An antibody Fv against a Paenibacillaceae ubiquitin-like domain

This site on a ubiquitin-like domain-containing protein from Paenibacillaceae poses a mixed chemical problem. Hydrophobic side chains from strands and a helix lie beside accessible backbone groups, so a binder must cover a greasy surface while offering hydrogen bonds in place of the water it displaces. All structures and binding effects described here are computed, and none is measured.

Target sequence: MIFLYVYEQGNPPALCLPVNPEDKWAEFKQVIGGLYKLNADEAKMTYFDEPFTPQDDRTLAELGIKHKGLLKIVG

Starting Fv: VH: QVQLVQSGAEVKKPGSSVKVSCKASGYIKNGKVSNWVRQAPGQGLEWMGRIHIDSGATDYNGKFKGRVTITADKSTSTAYMELSSLRSEDTAVYYCARNLRLLYFPAYWGQGTLVTVSS VL: DIVMTQTPLSLPVTPGEPASISCRSSKSLEDDLGGQNLYWYLQKPGQSPQLLIYQVSLRASGVPDRFSGSGSGTDFTLKISRVEAEDVGVYYCAQLSVDSYTFGGGTKVEIK

Backbone model:
């Protein structure tokens, strides 16, 4: 288990989510969509302020997400 | 109906072991982490440990000095907690709790299993 | 090993009045990114614990909006804006770390 920080731009504070790095983006993005009441397929994101273009079939670890990583929802 | 169902109450002698089961059904099977928490009579909640049901990865509260072993059977979505070298102080209700889908904190709790340790 | 301390230990309330429960951690739960893994549970008489609040302030499904959580760092609060008879029980705060989970000692809310 790792902590992943998720921050919606303009909507502080960040959430500190306890997640499994082996979970796939396809399912995890829907958790984000539910938490922030947004369409997860259309959300634009950055990881540590770099463009983040995830693939559904990749795990969080394969996408480079690490403990205390910062995922921002920017549009 | 979605449920976490634990095995029945047990009466044990000091020095013996107990193994409590916890089976998830329905939507709760999507939560892959099973936590174990006990509550002595009139006391608060004490976390014992957890297991990821699919990987078998565990974390334990060191207070138990290796007396607790948590296992799982992923084919039945069942977790087990075994406590060995029982003492009278281990008399408690033992709860299992499963996480909310991909967020790894206790969200759904079983009915509890009373374990009484007496001579 | 973080210690979670709740006050008061017992909180007699009159139905319809507000209630406030304090939870303090021995170490700051906040890091450089601001998010915090603090949770609130209610154990009604004779029942298993139930999740009320996760991530300091997010209500679990089905939890009425009279329950609210707040706080940061070492100081956290659960508020009930108007206590109802069904709210009696023992309230626990809890802190999640990557390898452990720690409960507060509990606060018993009862009708006076």
């Amino acid at each position: 288990m790792i902590f992943l920080y998720v921050y919606e731009q303009g909507n502080p504070p960040a959430l500190c989510l306890p997640v499994n790095p082996e979970d796939k983006w396809a399912e995890f993005k829907q958790v984000i969509g539910g938490l922030y009441k947004l369409n997860a397929d259309e959300a634009k994101m950055t990881y540590f302020d770099e463009p983040f273009t995830p693939q559904d079939d990749r795990t969080l670890a394969e996408l480079g997400i690490k403990h205390k990583g910062l995922l921002k929802i920017v549009g | 109906q979605v449920q976490l169902v634990q095995s029945g109450a047990e009466v044990k002698k000091p020095g013996s072991s107990v193994k409590v089961s916890c089976k998830a059904s329905g939507y709760i099977k999507n939560g892959k982490v099973s936590n174990w928490v006990r509550q002595a009579p009139g006391q608060g909640l004490e976390w014992m440990g957890r297991i990821h049901i699919d990987s078998g990865a565990t974390d334990y509260n060191g207070k138990f000095k290796g007396r607790v072993t948590i296992t799982a059977d992923k084919s039945t979505s069942t977790a087990y907690m075994e406590l060995s070298s029982l003492r009278s102080e281990d008399t408690a209700v033992y709860y299992c709790a499963r996480n909310l889908r991909l967020l790894y904190f206790p969200a759904y709790w079983g009915q509890g299993t009373l374990v009484t340790v007496s001579s | 090993d973080i210690v979670m301390t709740q006050t008061p230990l017992s909180l007699p309330v009159t139905p319809g009045e507000p209630a406030s429960i304090s939870c303090r951690s021995s170490k700051s739960l906040e890091d450089d990114l601001g998010g915090q893994n603090l949770y609130w549970y209610l154990q009604k008489p004779g029942q298993s614990p139930q999740l009320l609040i996760y991530q300091v302030s997010l209500r679990a499904s089905g939890v009425p909006d009279r329950f609210s959580g707040s706080g940061s760092g070492t100081d956290f609060t659960l508020k009930i804006s108007r206590v109802e008879a069904e709210d009696v029980g023992v309230y626990y705060c809890a802190q999640l770390s990557v390898d452990s989970y720690t409960f507060g000692g509990g606060t018993k809310v009862e009708i006076k």

Numbering is sequential along each chain. Binder residues are marked VH or VL, and unmarked residues are the target's. Each mutant is built on and compared with the baseline, the best design so far.

With VL N37H/Y54M, predicted binding falls sharply. In the baseline, VL N37 in CDR-L1 lies against F3 and hydrogen-bonds to the C16 backbone, while framework residue VL Y54 covers L35. The mutant cannot be placed reliably on the target, and either mutation could be responsible.

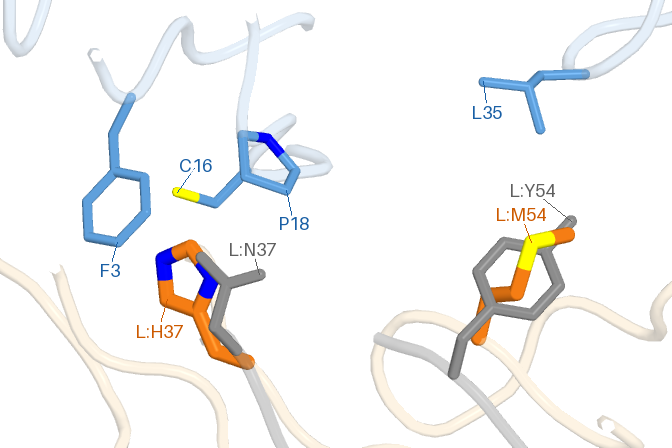
VL N37H/Y54M near F3, C16 and L35, with old side chains gray, new ones orange and target residues blue. Here and below, any dashes link polar atoms that lie close in one sampled model; a bond that most other predictions lack is treated as absent in the text.

The VL V98E mutant is predicted to bind less well. This CDR-L3 valine rests on F3. A charge beside that ring may be unfavorable here, although the glutamate's position is uncertain.

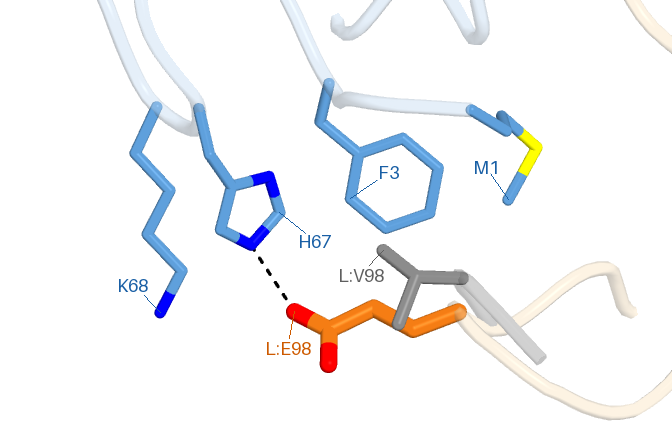
VL V98E with M1, F3, H67 and K68.

Introducing VH R101Y and VL L33V/G35W/L96V greatly lowers computed affinity and leaves no dependable bound structure. The valines shorten side chains that meet Y5 (VL L33) and M1 and P18 (VL L96), while tryptophan may crowd the strand near C16. These effects cannot be separated from that of VH R101Y.

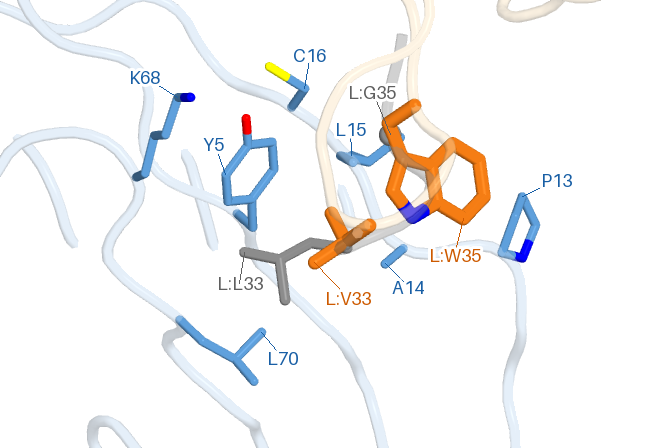
VL L33V/G35W near Y5, A14, C16 and L70.

With VL G35R/L58A, modelled binding goes down. VL G35 only grazes Y5, A14 and C16, and VL L58 in CDR-L2 sits on L15. Added bulk or lost hydrophobic cover could explain the decline, but the new contacts are unresolved.

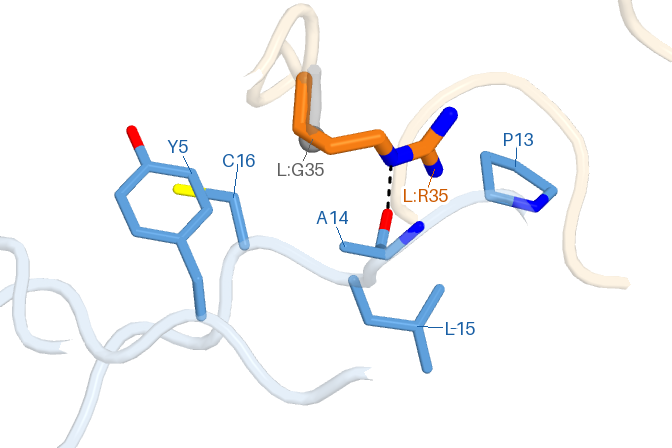
VL G35R beside Y5, A14, L15 and C16.

The mutant combining VH K29P/N30L with VL N37Q/S97G is expected to bind far more weakly. The original CDR-H1 residues have no persistent target contact, and VL S97 only skims M1 and F3. The longer glutamine may misplace the amide that bonds to C16, though no reliable complex supports this inference.

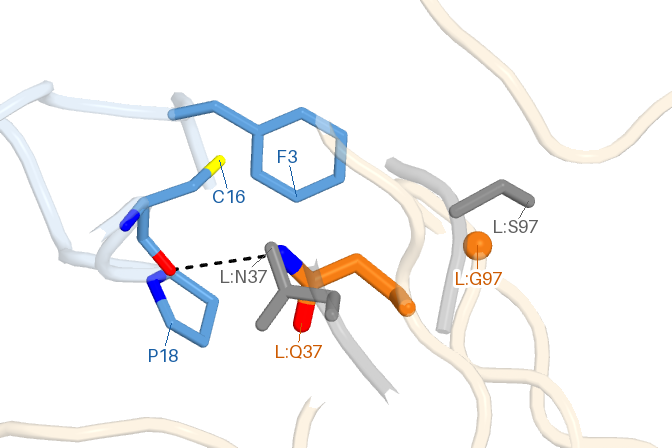
VL N37Q/S97G with F3, C16 and P18.

Introducing VL L33M/N37F strongly reduces predicted affinity, leaving the binding geometry uncertain. Methionine replaces the leucine on Y5, and phenylalanine cannot supply the side-chain hydrogen bond to C16. Each replacement of VL N37 so far accompanies a large loss, though always alongside other mutations.

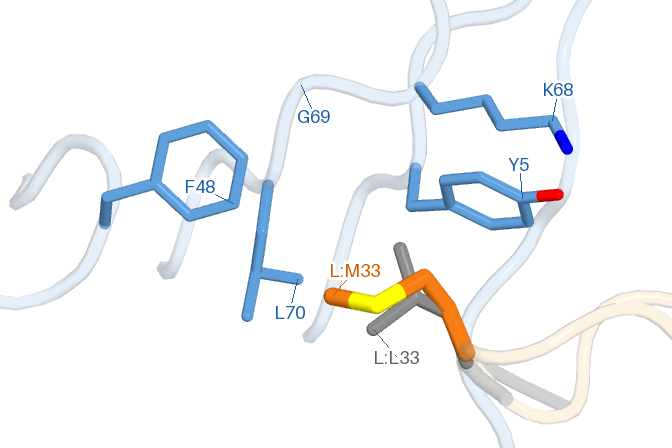
VL L33M near Y5, F48 and L70.

With VH F105L and VL Y39T/L96Y/S97T, computed binding drops steeply. VH F105 and VL L96 press against P18, with VL Y39 at its margin. Reshaping them together probably disturbs the fit around this proline, but the mutant's arrangement is undetermined.

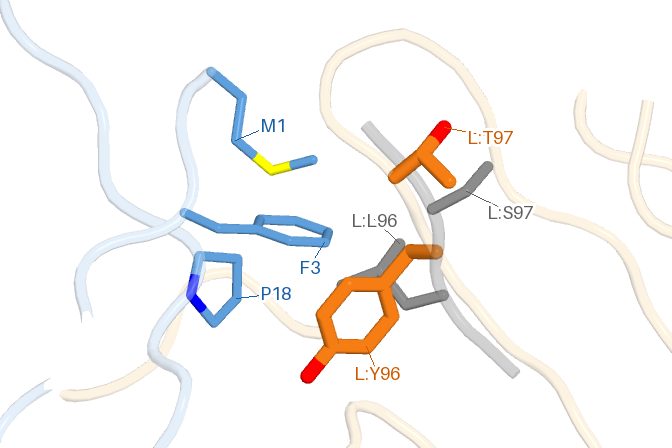
VL L96Y/S97T with M1, F3 and P18.

The VH Y104R mutant is predicted to bind far worse. This CDR-H3 tyrosine lies across M1, P18, V19 and N20, pairs its backbone with that of P18 and hydrogen-bonds to D23. Arginine yields no convincing complex, suggesting that a flexible cation cannot replace the ring, even near an aspartate.

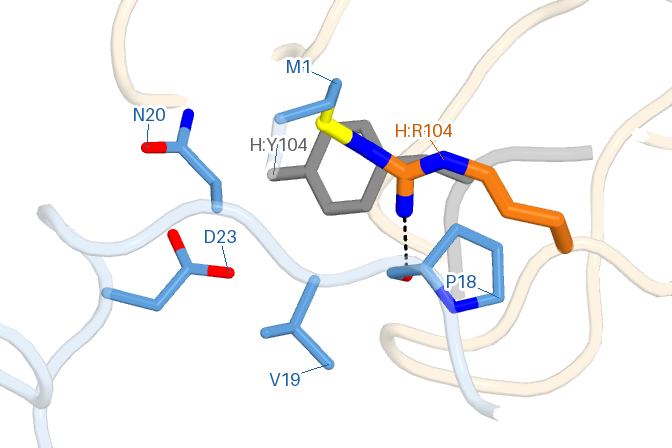
VH Y104R among M1, P18, V19, N20 and D23.

Introducing VH L102G leaves expected affinity about the same. Leucine contacts D23 and the helix residues E27, F28 and V31, a surface that glycine merely brushes. VH L103 also loses L35, but VH R101 settles against E27 and VH Y104 against D23, perhaps compensating. The mutation is not kept.

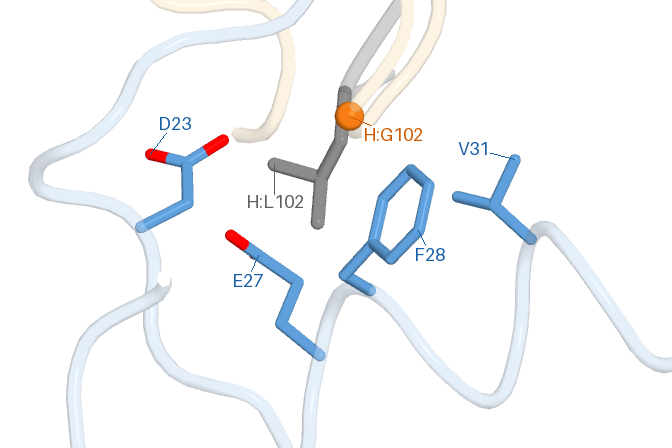
VH L102G facing D23, E27, F28 and V31.

With VH L103V, predicted binding declines. This leucine spans L17 on the strand and V31 and L35 on the helix. The shorter valine probably fills that space less well, although its contacts cannot be assigned.

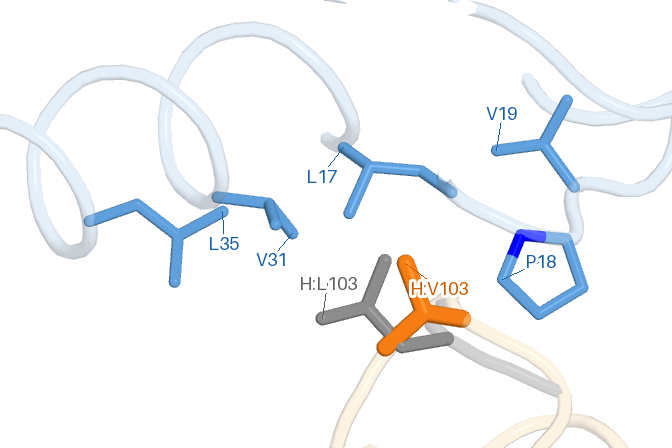
VH L103V near L17, V31 and L35.

The VL Y39V/S97I mutant is computed to bind more weakly and has no clear bound orientation. VL Y39 touches P18 only lightly, as VL S97 does M1 and F3, so the contacts do not explain the loss.

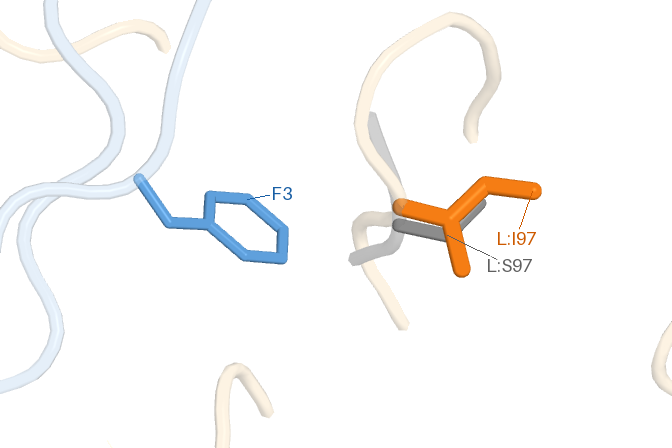
VL S97I beside F3.

Introducing VL L58D sharply lowers modelled affinity. No trustworthy complex emerges, but exchanging leucine for a carboxylate beside L15 plausibly removes hydrophobic contact and adds the cost of stripping water from a charge.

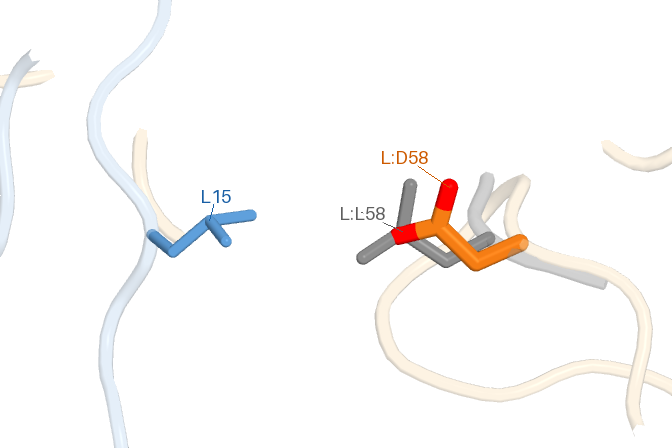
VL L58D beside L15.

With VH R101N, predicted binding goes up. The CDR-H3 arginine only grazes E27, and asparagine has no lasting target contact, so direct contacts do not account for the gain. This mutant becomes the baseline.

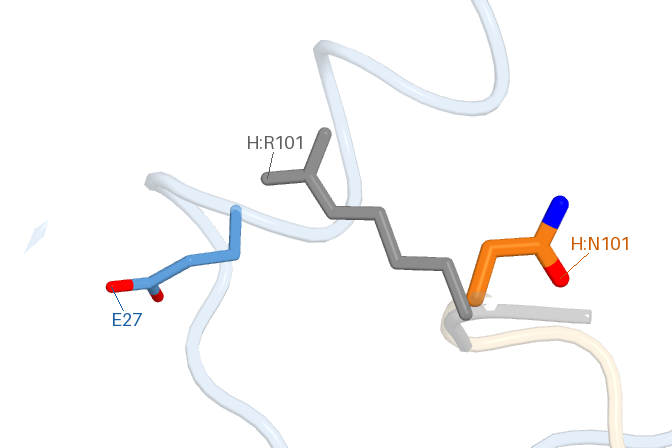
VH R101N with E27.

The mutant combining VH K29P/G31L/A57N with VL V98E is predicted to bind far better and becomes the baseline. The VH positions lack steady target contact before and after, while VL E98 lies against H67 where valine met F3. Relative to the previous baseline, VL Y54 gains packing against L35 and VL Q55 against L15, whereas VH Y104 loses its D23 hydrogen bond and VL N37 leaves F3. Since VL V98E alone was unfavorable in the starting design, either its effect depends on context or the other mutations outweigh it.

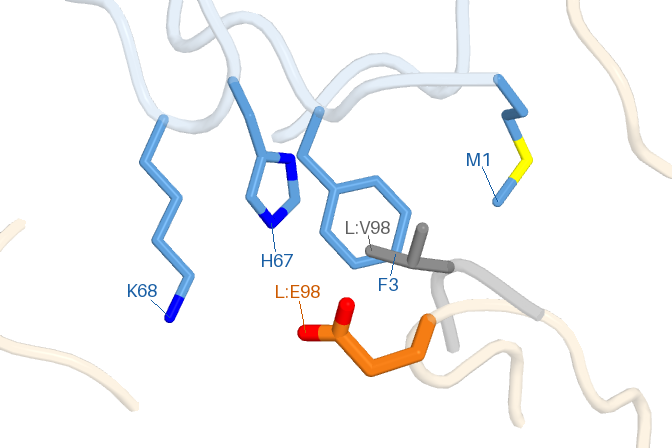
VL V98E near M1, F3, H67 and K68.

Introducing VH R50G/L102I and VL L33I/G35A greatly reduces expected affinity. Glycine removes the CDR-H2 side chain covering M1, the isoleucines alter branching against the helix and against Y5 and L70, and alanine adds a methyl near A14. Without a credible bound structure, the cause remains open.

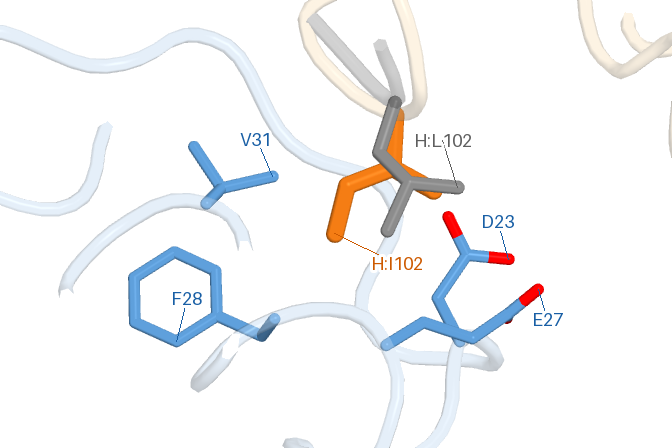
VH L102I facing D23, E27, F28 and V31.

With VL L33F/S97T, computed binding rises, and both mutations are kept. Phenylalanine retains the leucine's contacts with Y5 and L70 and also reaches F48, while VL G35 gains a backbone hydrogen bond with A14. Threonine stays peripheral, near M1 and F3. Broader aromatic packing is a plausible explanation, but neither mutation is tested alone.

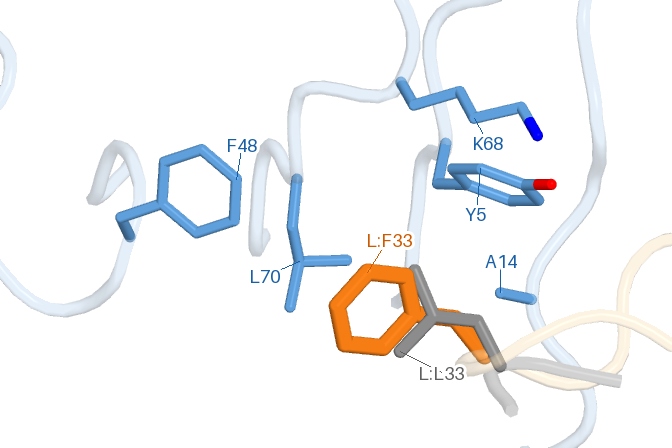
VL L33F among Y5, A14, F48 and L70.

The VH N101R mutant is predicted to bind worse and is not kept. Asparagine now brushes V31, and the restored arginine only skims V31 and G34. The preference for asparagine thus holds in both backgrounds, still without an evident explanation in the contacts.

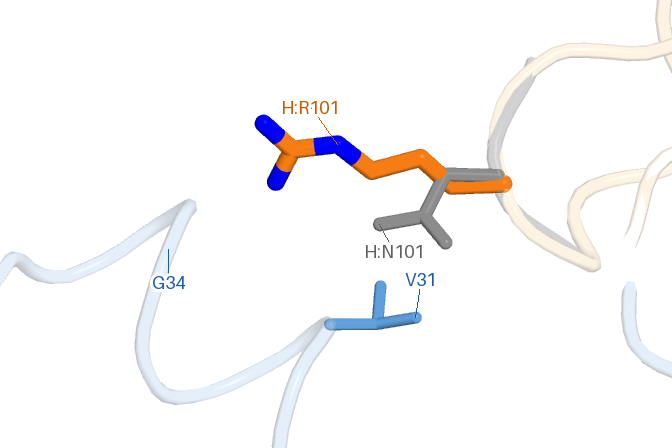
VH N101R near V31 and G34.

Introducing VH L103T and VL Q36D lowers modelled affinity steeply, and the complex is poorly defined. Threonine puts a shorter, polar side chain where leucine meets L17, P18 and V31, and aspartate adds charge near C16. The loss is consistent with VH L103V, though either mutation may contribute.

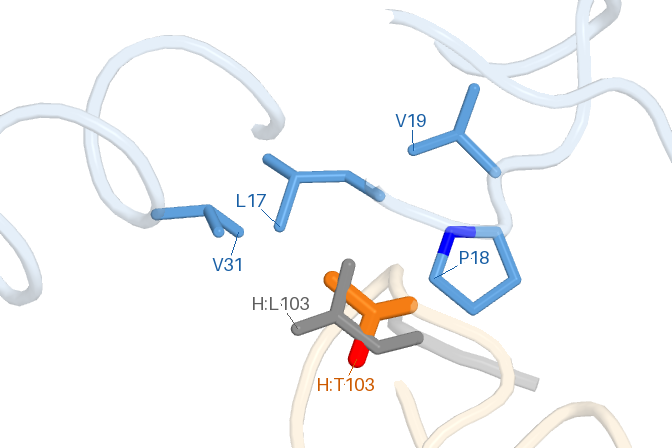
VH L103T with L17, P18, V19 and V31.

The best design overall carries VH K29P/G31L/A57N/R101N and VL L33F/S97T/V98E. It is predicted to bind far better than the starting Fv, with a confidently modelled interface.

Final Fv: VH: QVQLVQSGAEVKKPGSSVKVSCKASGYIPNLKVSNWVRQAPGQGLEWMGRIHIDSGNTDYNGKFKGRVTITADKSTSTAYMELSSLRSEDTAVYYCARNLNLLYFPAYWGQGTLVTVSS VL: DIVMTQTPLSLPVTPGEPASISCRSSKSLEDDFGGQNLYWYLQKPGQSPQLLIYQVSLRASGVPDRFSGSGSGTDFTLKISRVEAEDVGVYYCAQLTEDSYTFGGGTKVEIK

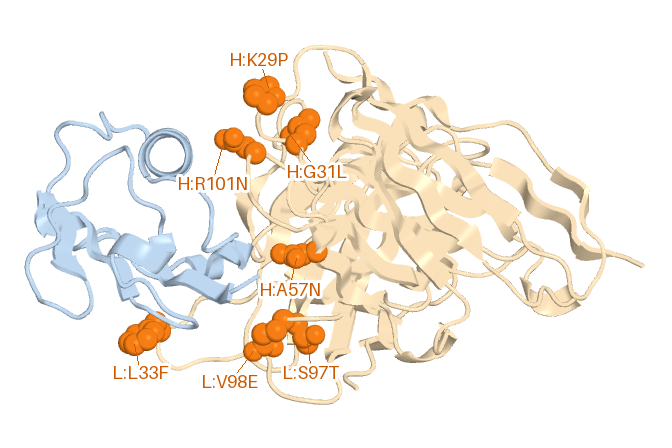
The final complex, with the target pale blue, the binder pale orange and side chains that differ from the start as orange spheres.

The predictions favor a binder that covers the target's strand from L15 to V19 and the adjoining helix with large, uncharged side chains. The clearest evidence supports tyrosine at VH 104 over M1 and P18, leucine at VH 103 between L17 and V31, and leucine at VL 58 on L15. Asparagine is preferred to arginine at VH 101, while VH 102 tolerates glycine.

With less direct support, the predictions favor phenylalanine at VL 33 against Y5, F48 and L70, leucine at VL 96 on P18, and glycine at VL 35 beside A14. Polar partners complete the modelled interface: the amides of VL N37 and VL Q55 bond to the C16 backbone, VH H52 to N20, VL D31 to Y5 and K68, and VL E98, in its final context, to H67. The changes to avoid are charge at VH 104 or VL 58, a shorter side chain at VH 103 and, more tentatively, added bulk at VL 35 or VL 37.